A phenylalanine near the N terminus of the Lj965 prophage protein sits in an aromatic patch, next to a surface rich in lysine and arginine. A helical minibinder of 78 residues is modelled across both. Nothing here has been measured: every structure and every effect on binding is a computed prediction.

Target sequence: MTTIIGFEEYFSKIERKNCMRLIPVKQATTLLKRICNDKSKYREIKLLTAKKGRSITVKNNGIELTLIENGYLHFSKNYSLKEISTCRHAVQAAFRKEFPRSNRAYLMTVLE

Starting binder: DEEEEEEEEKEVKKMVKKEYEKSPKAFKKAYKLFKKAKKGDKKAEKNFKKMMKSFSNSMITSLEMIIEDDELAKEFLQ

That phenylalanine is the target's Phe7, contacted by the binder's second and fourth helices. Each design below mutates the incumbent, the best binder so far. Mutated residues always belong to the binder, and their contact partners to the target.

## Design 1: Three acids and a leucine

E11D, E64N, D70Y and L72V alter salt bridges from Glu11 to Lys33, Glu64 to Arg21 and Asp70 to Lys41, plus Leu72's slight contact with Arg34. The predicted effect is strongly negative, and no reliable complex emerges. Losing Glu64 is a plausible cause, since it also hydrogen bonds to the target's Tyr42 and Thr109.

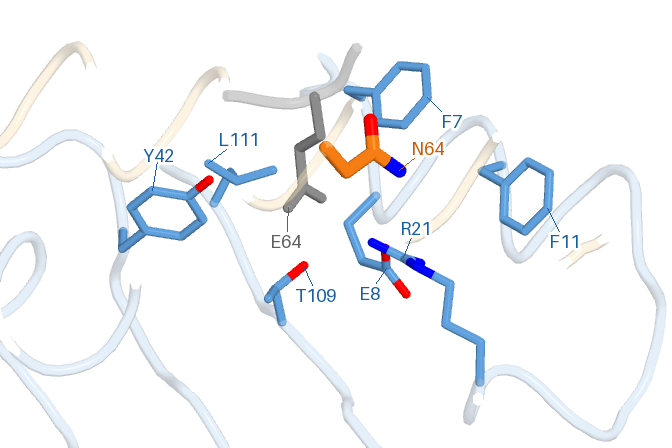
E64N overlaid on the earlier pose near Arg21, Tyr42 and Thr109, with the old side chain gray, the new one orange and target residues blue. Dashes in these pictures mark polar contacts in a single prediction; a bond that most other predictions lack is treated as absent in the text.

## Design 2: Along helix 4

E5D changes a marginal contact, while S58N, L63F and M65E replace Ser58, hydrogen bonded to Gln27, Leu63, lying against Phe7, and Met65, against Leu31 and Arg34. The set is predicted to be severely deleterious. The binder's placement becomes uncertain, perhaps partly because a carboxylate suits the target's Leu31 poorly.

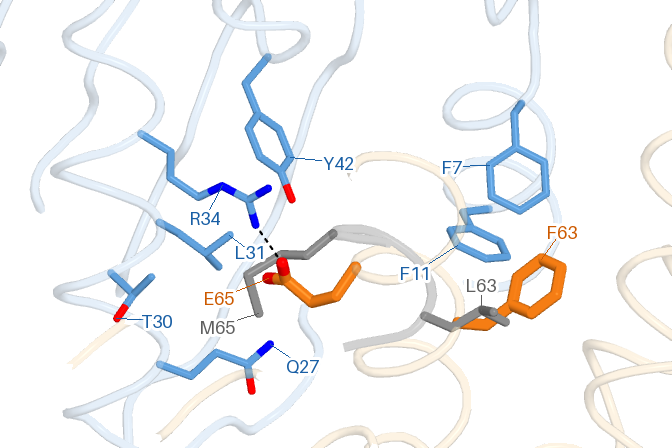
M65E and L63F, with the target's Phe7, Leu31 and Arg34.

## Design 3: Positions 12 and 55

V12S replaces a valine resting on Thr30 and Arg34, and F55M a loop residue with no stable contact. The result is a better predicted binder and becomes the incumbent. Ser12 hydrogen bonds to Arg34, while the binder's Glu68 gains a salt bridge to Arg34 and hydrogen bonds to Ser40 and the Lys41 backbone. This polar network may explain the gain, though Met55 could contribute indirectly.

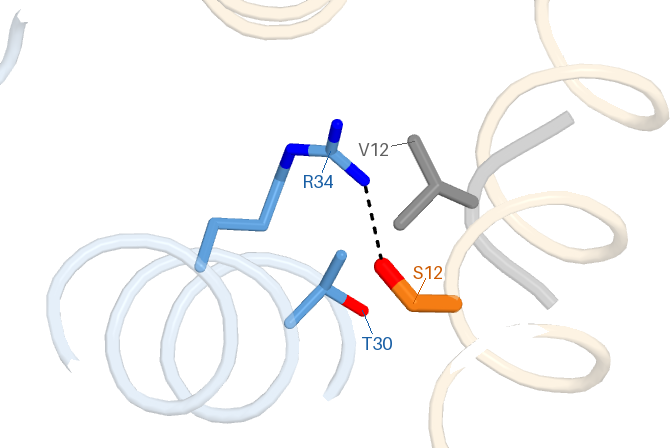
V12S beside the target's Thr30 and Arg34.

## Design 4: Two glutamates

E11Q neutralizes Glu11, now only grazing Lys33, and E64R reverses the charge paired with Arg21. The pair is expected to hurt badly, with no dependable binding mode. Arg64 would probably repel the target's Arg21.

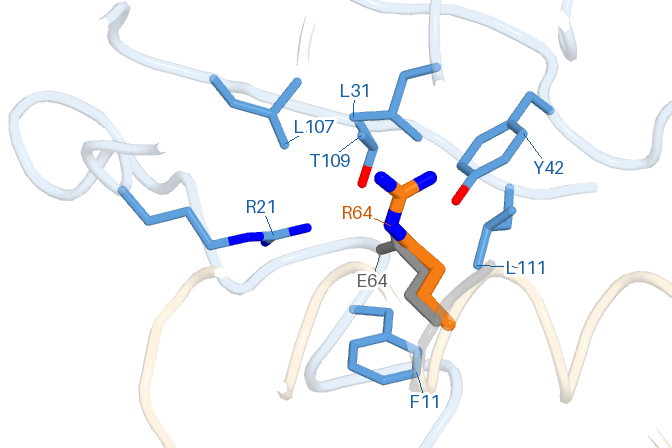
E64R overlaid on the earlier pose, near the target's Arg21, Tyr42 and Thr109.

## Design 5: Around Arg34

S12V removes the hydroxyl bonded to Arg34, K14R changes a residue without lasting contacts, and M65I replaces the methionine on Thr30, Leu31 and Arg34. The predicted effect is negative. Val12 merely leans on Arg34, Ile65 loses Thr30, and the binder's Glu68 gives up the bonds gained in design 3. This supports a role for Ser12 without isolating it.

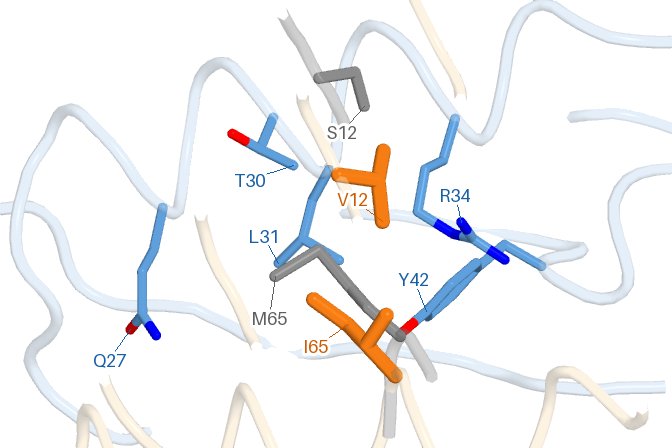
M65I and S12V, with the target's Thr30, Leu31 and Arg34.

## Design 6: Two lysines

K38E changes Lys38, which currently has no regular partner, and K49I changes Lys49, which lies on Tyr10. Together they are predicted to be beneficial, and both are kept. Ile49 covers Tyr10 and Lys13, Glu38 brushes Thr3 and Ile5, and the binder's Glu45 pairs with Lys13. Added nonpolar packing and less positive charge near Lys13 are both plausible reasons.

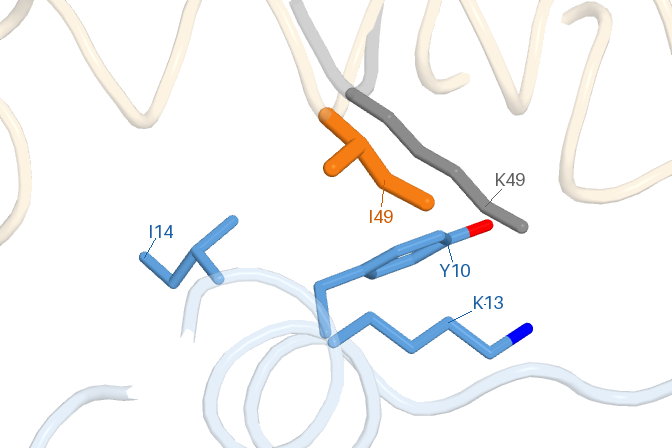
K49I beside the target's Tyr10, Lys13 and Ile14.

## Design 7: One change in each of four helices

E4R, K39R, K53L and T61S affect Glu4, hydrogen bonded to Ser85 and Arg88; Lys39, grazing Met1; Lys53, on Ile14; and Thr61, bonded to Arg21 and touching Gln27. This is a far poorer predicted binder, lacking a convincing pose. Arg4 may repel the target's Arg88, and Ser61 lacks threonine's methyl group for packing.

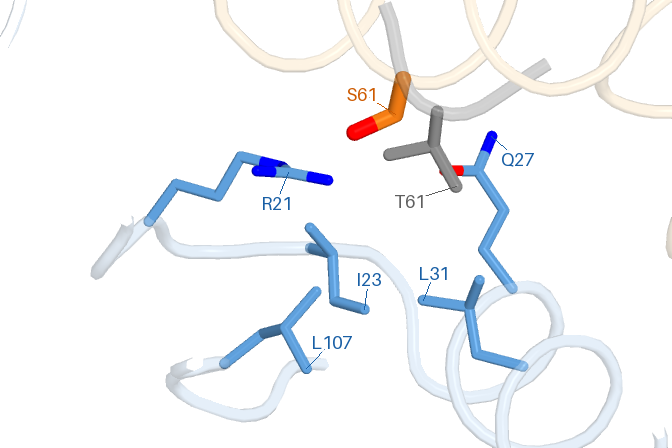
T61S, with the target's Arg21 and Gln27.

## Design 8: Positions 8, 48 and 57

E8N, F48L and N57S replace Glu8, paired with Arg34 and Arg88; Phe48, on Phe7 and Tyr10; and Asn57, hydrogen bonded to Arg16 and the Leu22 backbone. The predicted effect is large and negative. Asn8 ends up against Lys26, suggesting that helix 1 shifts. Leu48 loses Phe7 and Ser57 loses the hydrogen bonds, so any of the three could be responsible.

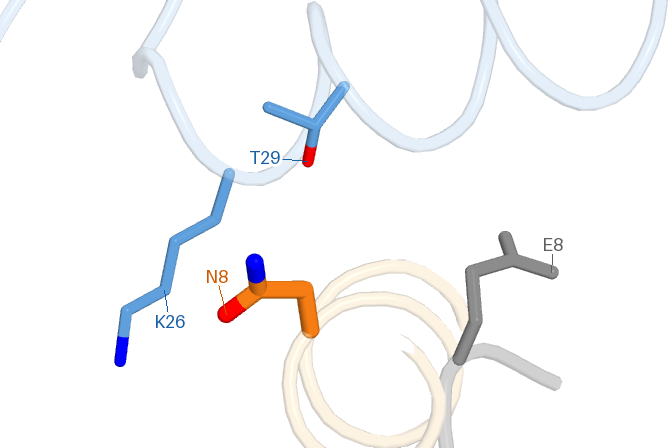
E8N near the target's Lys26 and Thr29, with the old binder overlaid on the new pose.

## Design 9: Two isoleucines and a glutamate

I49T and I60S make polar two isoleucines, Ile49 on Tyr10 and Lys13 and Ile60 on Phe7, Phe11 and Arg21, while E68R replaces the acid paired with Arg34. These mutations are expected to hurt greatly, and the complex is poorly defined. Reduced hydrophobic cover and repulsion from the target's Arg34 and Lys41 are likely causes.

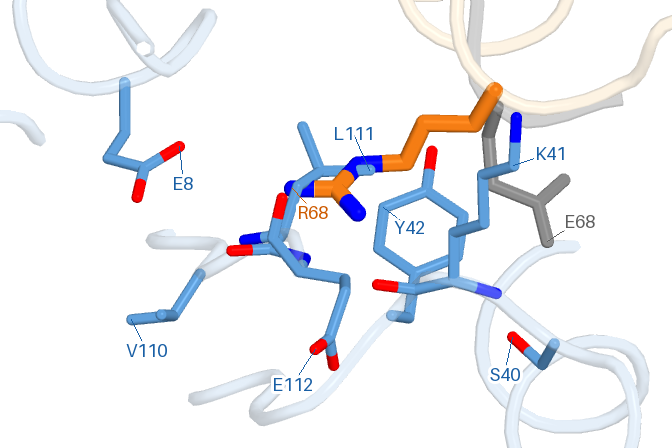
E68R overlaid on the earlier pose, near the target's Ser40, Lys41 and Tyr42.

## Design 10: Early in helix 1

E4Y replaces the glutamate bonded to Ser85, and E9L one with no consistent contact. The pair is predicted to be neutral, so the incumbent stays. Tyr4 keeps the Ser85 bond and lies against Arg88, and Leu9 finds no partner. Small losses elsewhere, including binder Glu45's salt bridge, may offset any added packing.

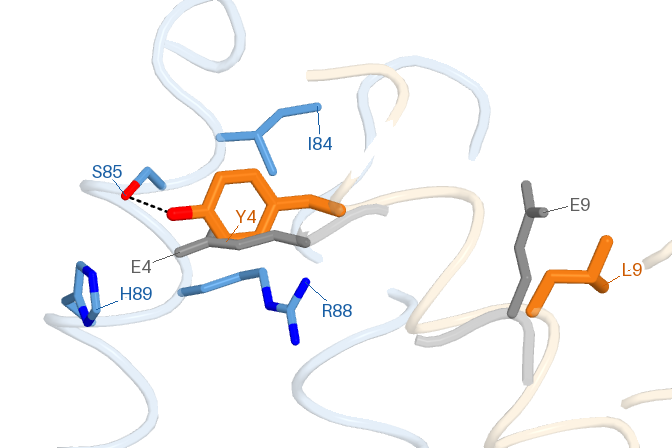
E4Y and E9L, with the target's Ser85 and Arg88.

## Design 11: Positions 8, 9 and 67

E8D shortens the acid paired with Arg34 and Arg88, E9L again replaces the unengaged Glu9, and I67V trims a residue on Phe7. The predicted effect is positive, and all three carry forward. Asp8 retains only Arg88, Val67 still touches Phe7, and Leu9 remains free. With nothing added at the interface, the contacts do not explain the gain.

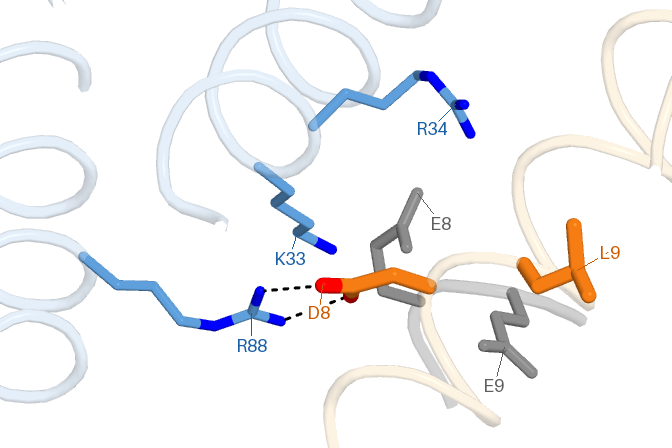
E8D and E9L, with the target's Lys33, Arg34 and Arg88.

## Design 12: Helices 3 and 4

I49F, S58R, I60E and E64Y replace Ile49 on Tyr10 and Lys13, Ser58 at Gln27, Ile60 on Phe7 and Phe11, and Glu64 at Arg21. The combination is predicted to be highly deleterious, yielding no trustworthy complex. It would put a charge against the target's aromatic rings and remove Arg21's acidic partner, either of which could be costly.

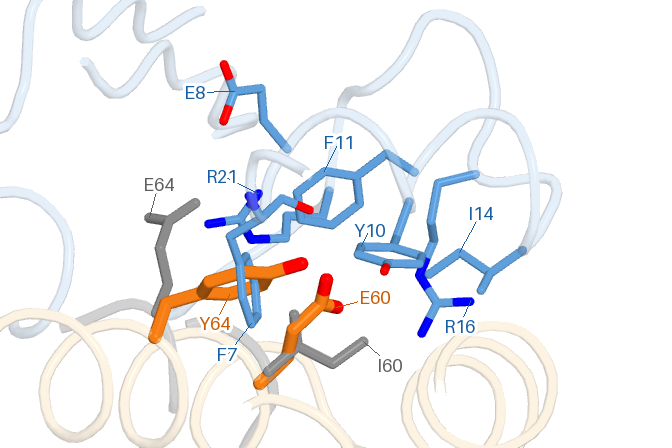
E64Y and I60E overlaid on the earlier pose, near the target's Phe7, Phe11 and Arg21.

## Design 13: Positions 38 and 53

E38K restores lysine where Glu38 skims Ile4, and K53I replaces the lysine lying on Ile14. A much poorer predicted binder results, with no settled pose. Such modest contacts do not account for the loss, although earlier incumbents tolerated Lys38, which casts some suspicion on Ile53.

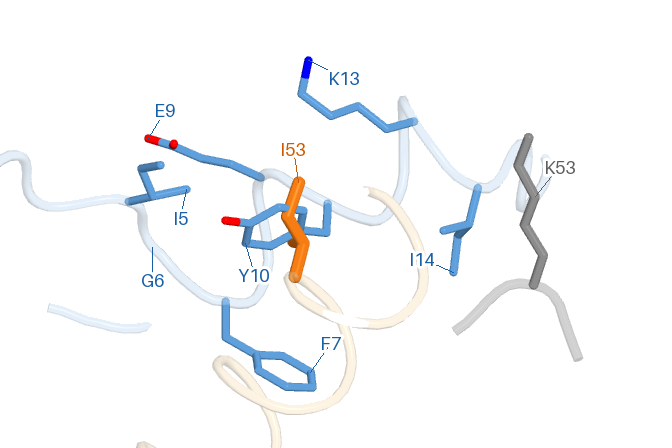
K53I overlaid on the earlier pose, with the target's Lys13 and Ile14.

## Design 14: Across helices 1 to 3

E4Y, E19D, A37L and K53R change Glu4, now paired with Arg88; Glu19, just reaching Gln27; Ala37, grazing Thr3 and Tyr10; and Lys53, on Ile14. The set is expected to help and becomes the incumbent. Tyr4 lies across Ile84, Ser85 and Arg88, Leu37 packs against Tyr10, and Arg53 adds a hydrogen bond to the Lys13 backbone; Asp19 stays marginal. Since E4Y was part of a neutral pair earlier, Leu37 and Arg53 are the likelier contributors.

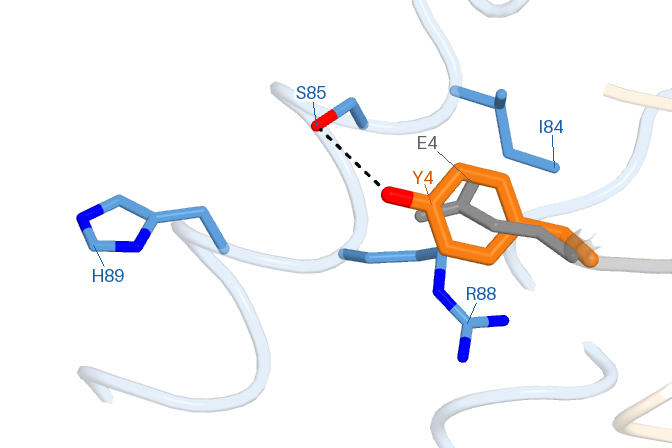
E4Y beside the target's Ile84, Ser85 and Arg88.

## Design 15: Positions 45, 52 and 58

E45A, M52L and S58Y replace Glu45, on Tyr10 and paired with Lys13; Met52, on Phe7, Phe11 and Ile14; and Ser58, whose backbone bonds to Gln27. The predicted effect is sharply negative. Ala45 loses the salt bridge and Leu52 trades Phe7 for Tyr10. Tyr58 keeps the backbone bond and adds packing on Pro24 and Gln27, but the binder's Asn57 loses Arg16, so the ring may displace its neighbour.

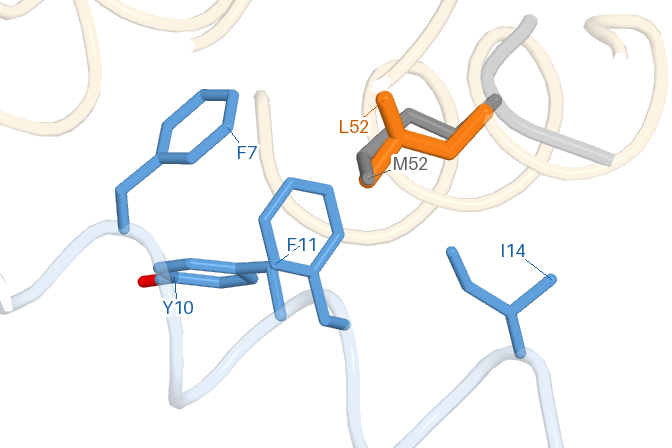
M52L among the target's Phe7, Tyr10, Phe11 and Ile14.

## Design 16: Exchanging side-chain sizes

F48A removes the ring on Phe7 and Tyr10, and M65Y introduces one where Met65 meets Leu31 and Arg34. Both together are expected to hurt severely, leaving the binding mode unresolved. Ala48 probably leaves a cavity, and rigid Tyr65 may not fit where flexible methionine does.

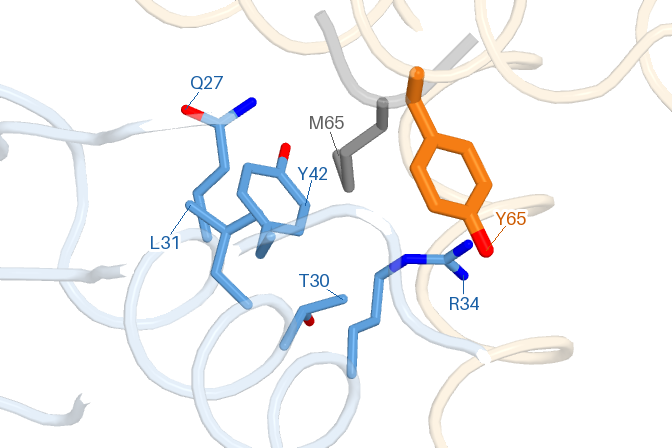
M65Y overlaid on the earlier pose, near the target's Leu31 and Arg34.

## Design 17: Positions 49 and 64

I49M replaces the isoleucine now on Lys13 and Ile14, and E64P the glutamate bonded to Arg21, Tyr42 and Thr109. The pair is predicted to be very deleterious, and no credible pose remains. Proline cannot make those bonds and is also likely to distort helix 4.

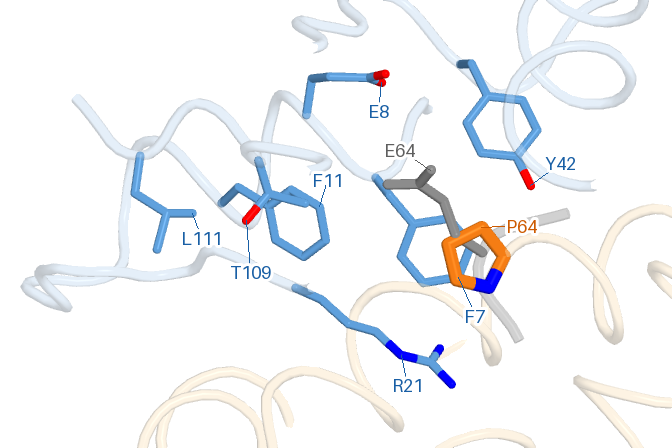
E64P, with the target's Arg21, Tyr42 and Thr109.

## Design 18: The acids of helix 4

E64D shortens Arg21's partner, and E68K reverses the charge engaged with Arg34, Ser40 and Lys41. This is a markedly poorer predicted binder. Asp64 keeps Tyr42 and bonds to the Phe7 backbone, but loses Arg21 and Thr109 and sits near the target's acidic Glu8 and Glu9. Lys68 abandons its bonds to pair with that Glu9. Reach, as well as charge, appears to matter at position 64.

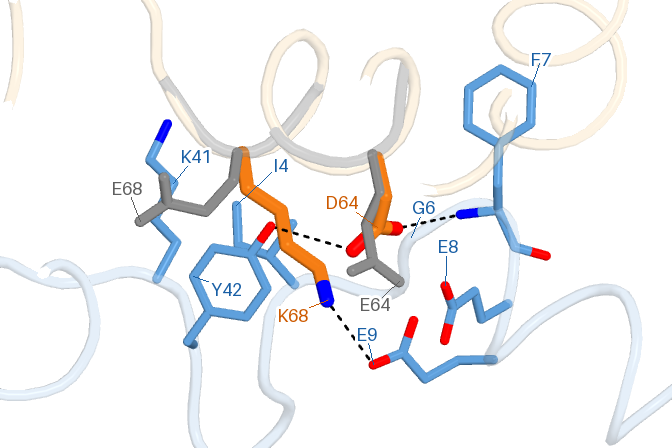
E64D and E68K, with the target's Phe7, Glu8, Glu9 and Tyr42.

## Design 19: Positions 38, 42 and 58

E38Y and K42G change residues that only brush Ile4 and Thr2, respectively, and S58Q enlarges the serine at Gln27. The predicted effect is heavily negative, with the binder's position in doubt. Glycine may weaken helix 3, and every larger residue tried at position 58 accompanies a large loss, though never alone.

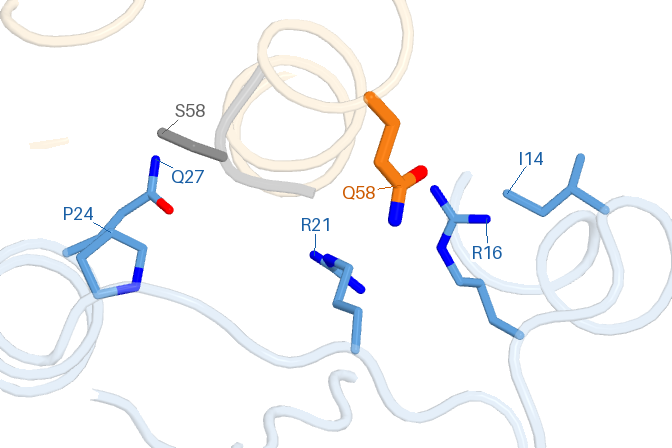
S58Q overlaid on the earlier pose, near the target's Pro24 and Gln27.

## What the target favors

Design 14 is the best overall, a far better predicted binder than the start, with a confidently modelled interface. It carries E4Y, E8D, E9L, V12S, E19D, A37L, K38E, K49I, K53R, F55M and I67V.

Final binder: DEEYEEEDLKESKKMVKKDYEKSPKAFKKAYKLFKKLEKGDKKAEKNFIKMMRSMSNSMITSLEMIVEDDELAKEFLQ

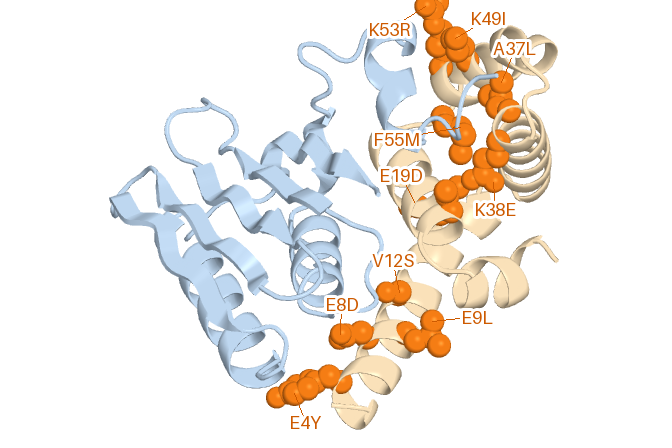
The final complex, with the target pale blue, the binder pale orange and side chains that differ from the start as orange spheres.

Because mutations came in groups, preferences at single positions remain inferences. The predictions favor hydrophobic cover for the target's Phe7, Tyr10, Phe11 and Ile14, supplied by the binder's Phe34, Leu37, Phe48, Ile49, Met52, Ile60, Leu63 and Val67, with Arg53 reaching the backbone at the patch's edge.

On the polar surface, they favor a full-length glutamate at binder position 64 for Arg21, Tyr42 and Thr109, and Glu68 and Ser12 for Arg34. Acids at binder positions 8 and 45 meet Arg88 and Lys13. The binder's Asn57, small Ser58 and Thr61 hydrogen bond around Arg21 and Gln27, while flexible Met65 covers Leu31.

The predictions argue against replacing the binder's Glu64, placing positive charge at 68, enlarging 58, shrinking 48 or making 60 polar.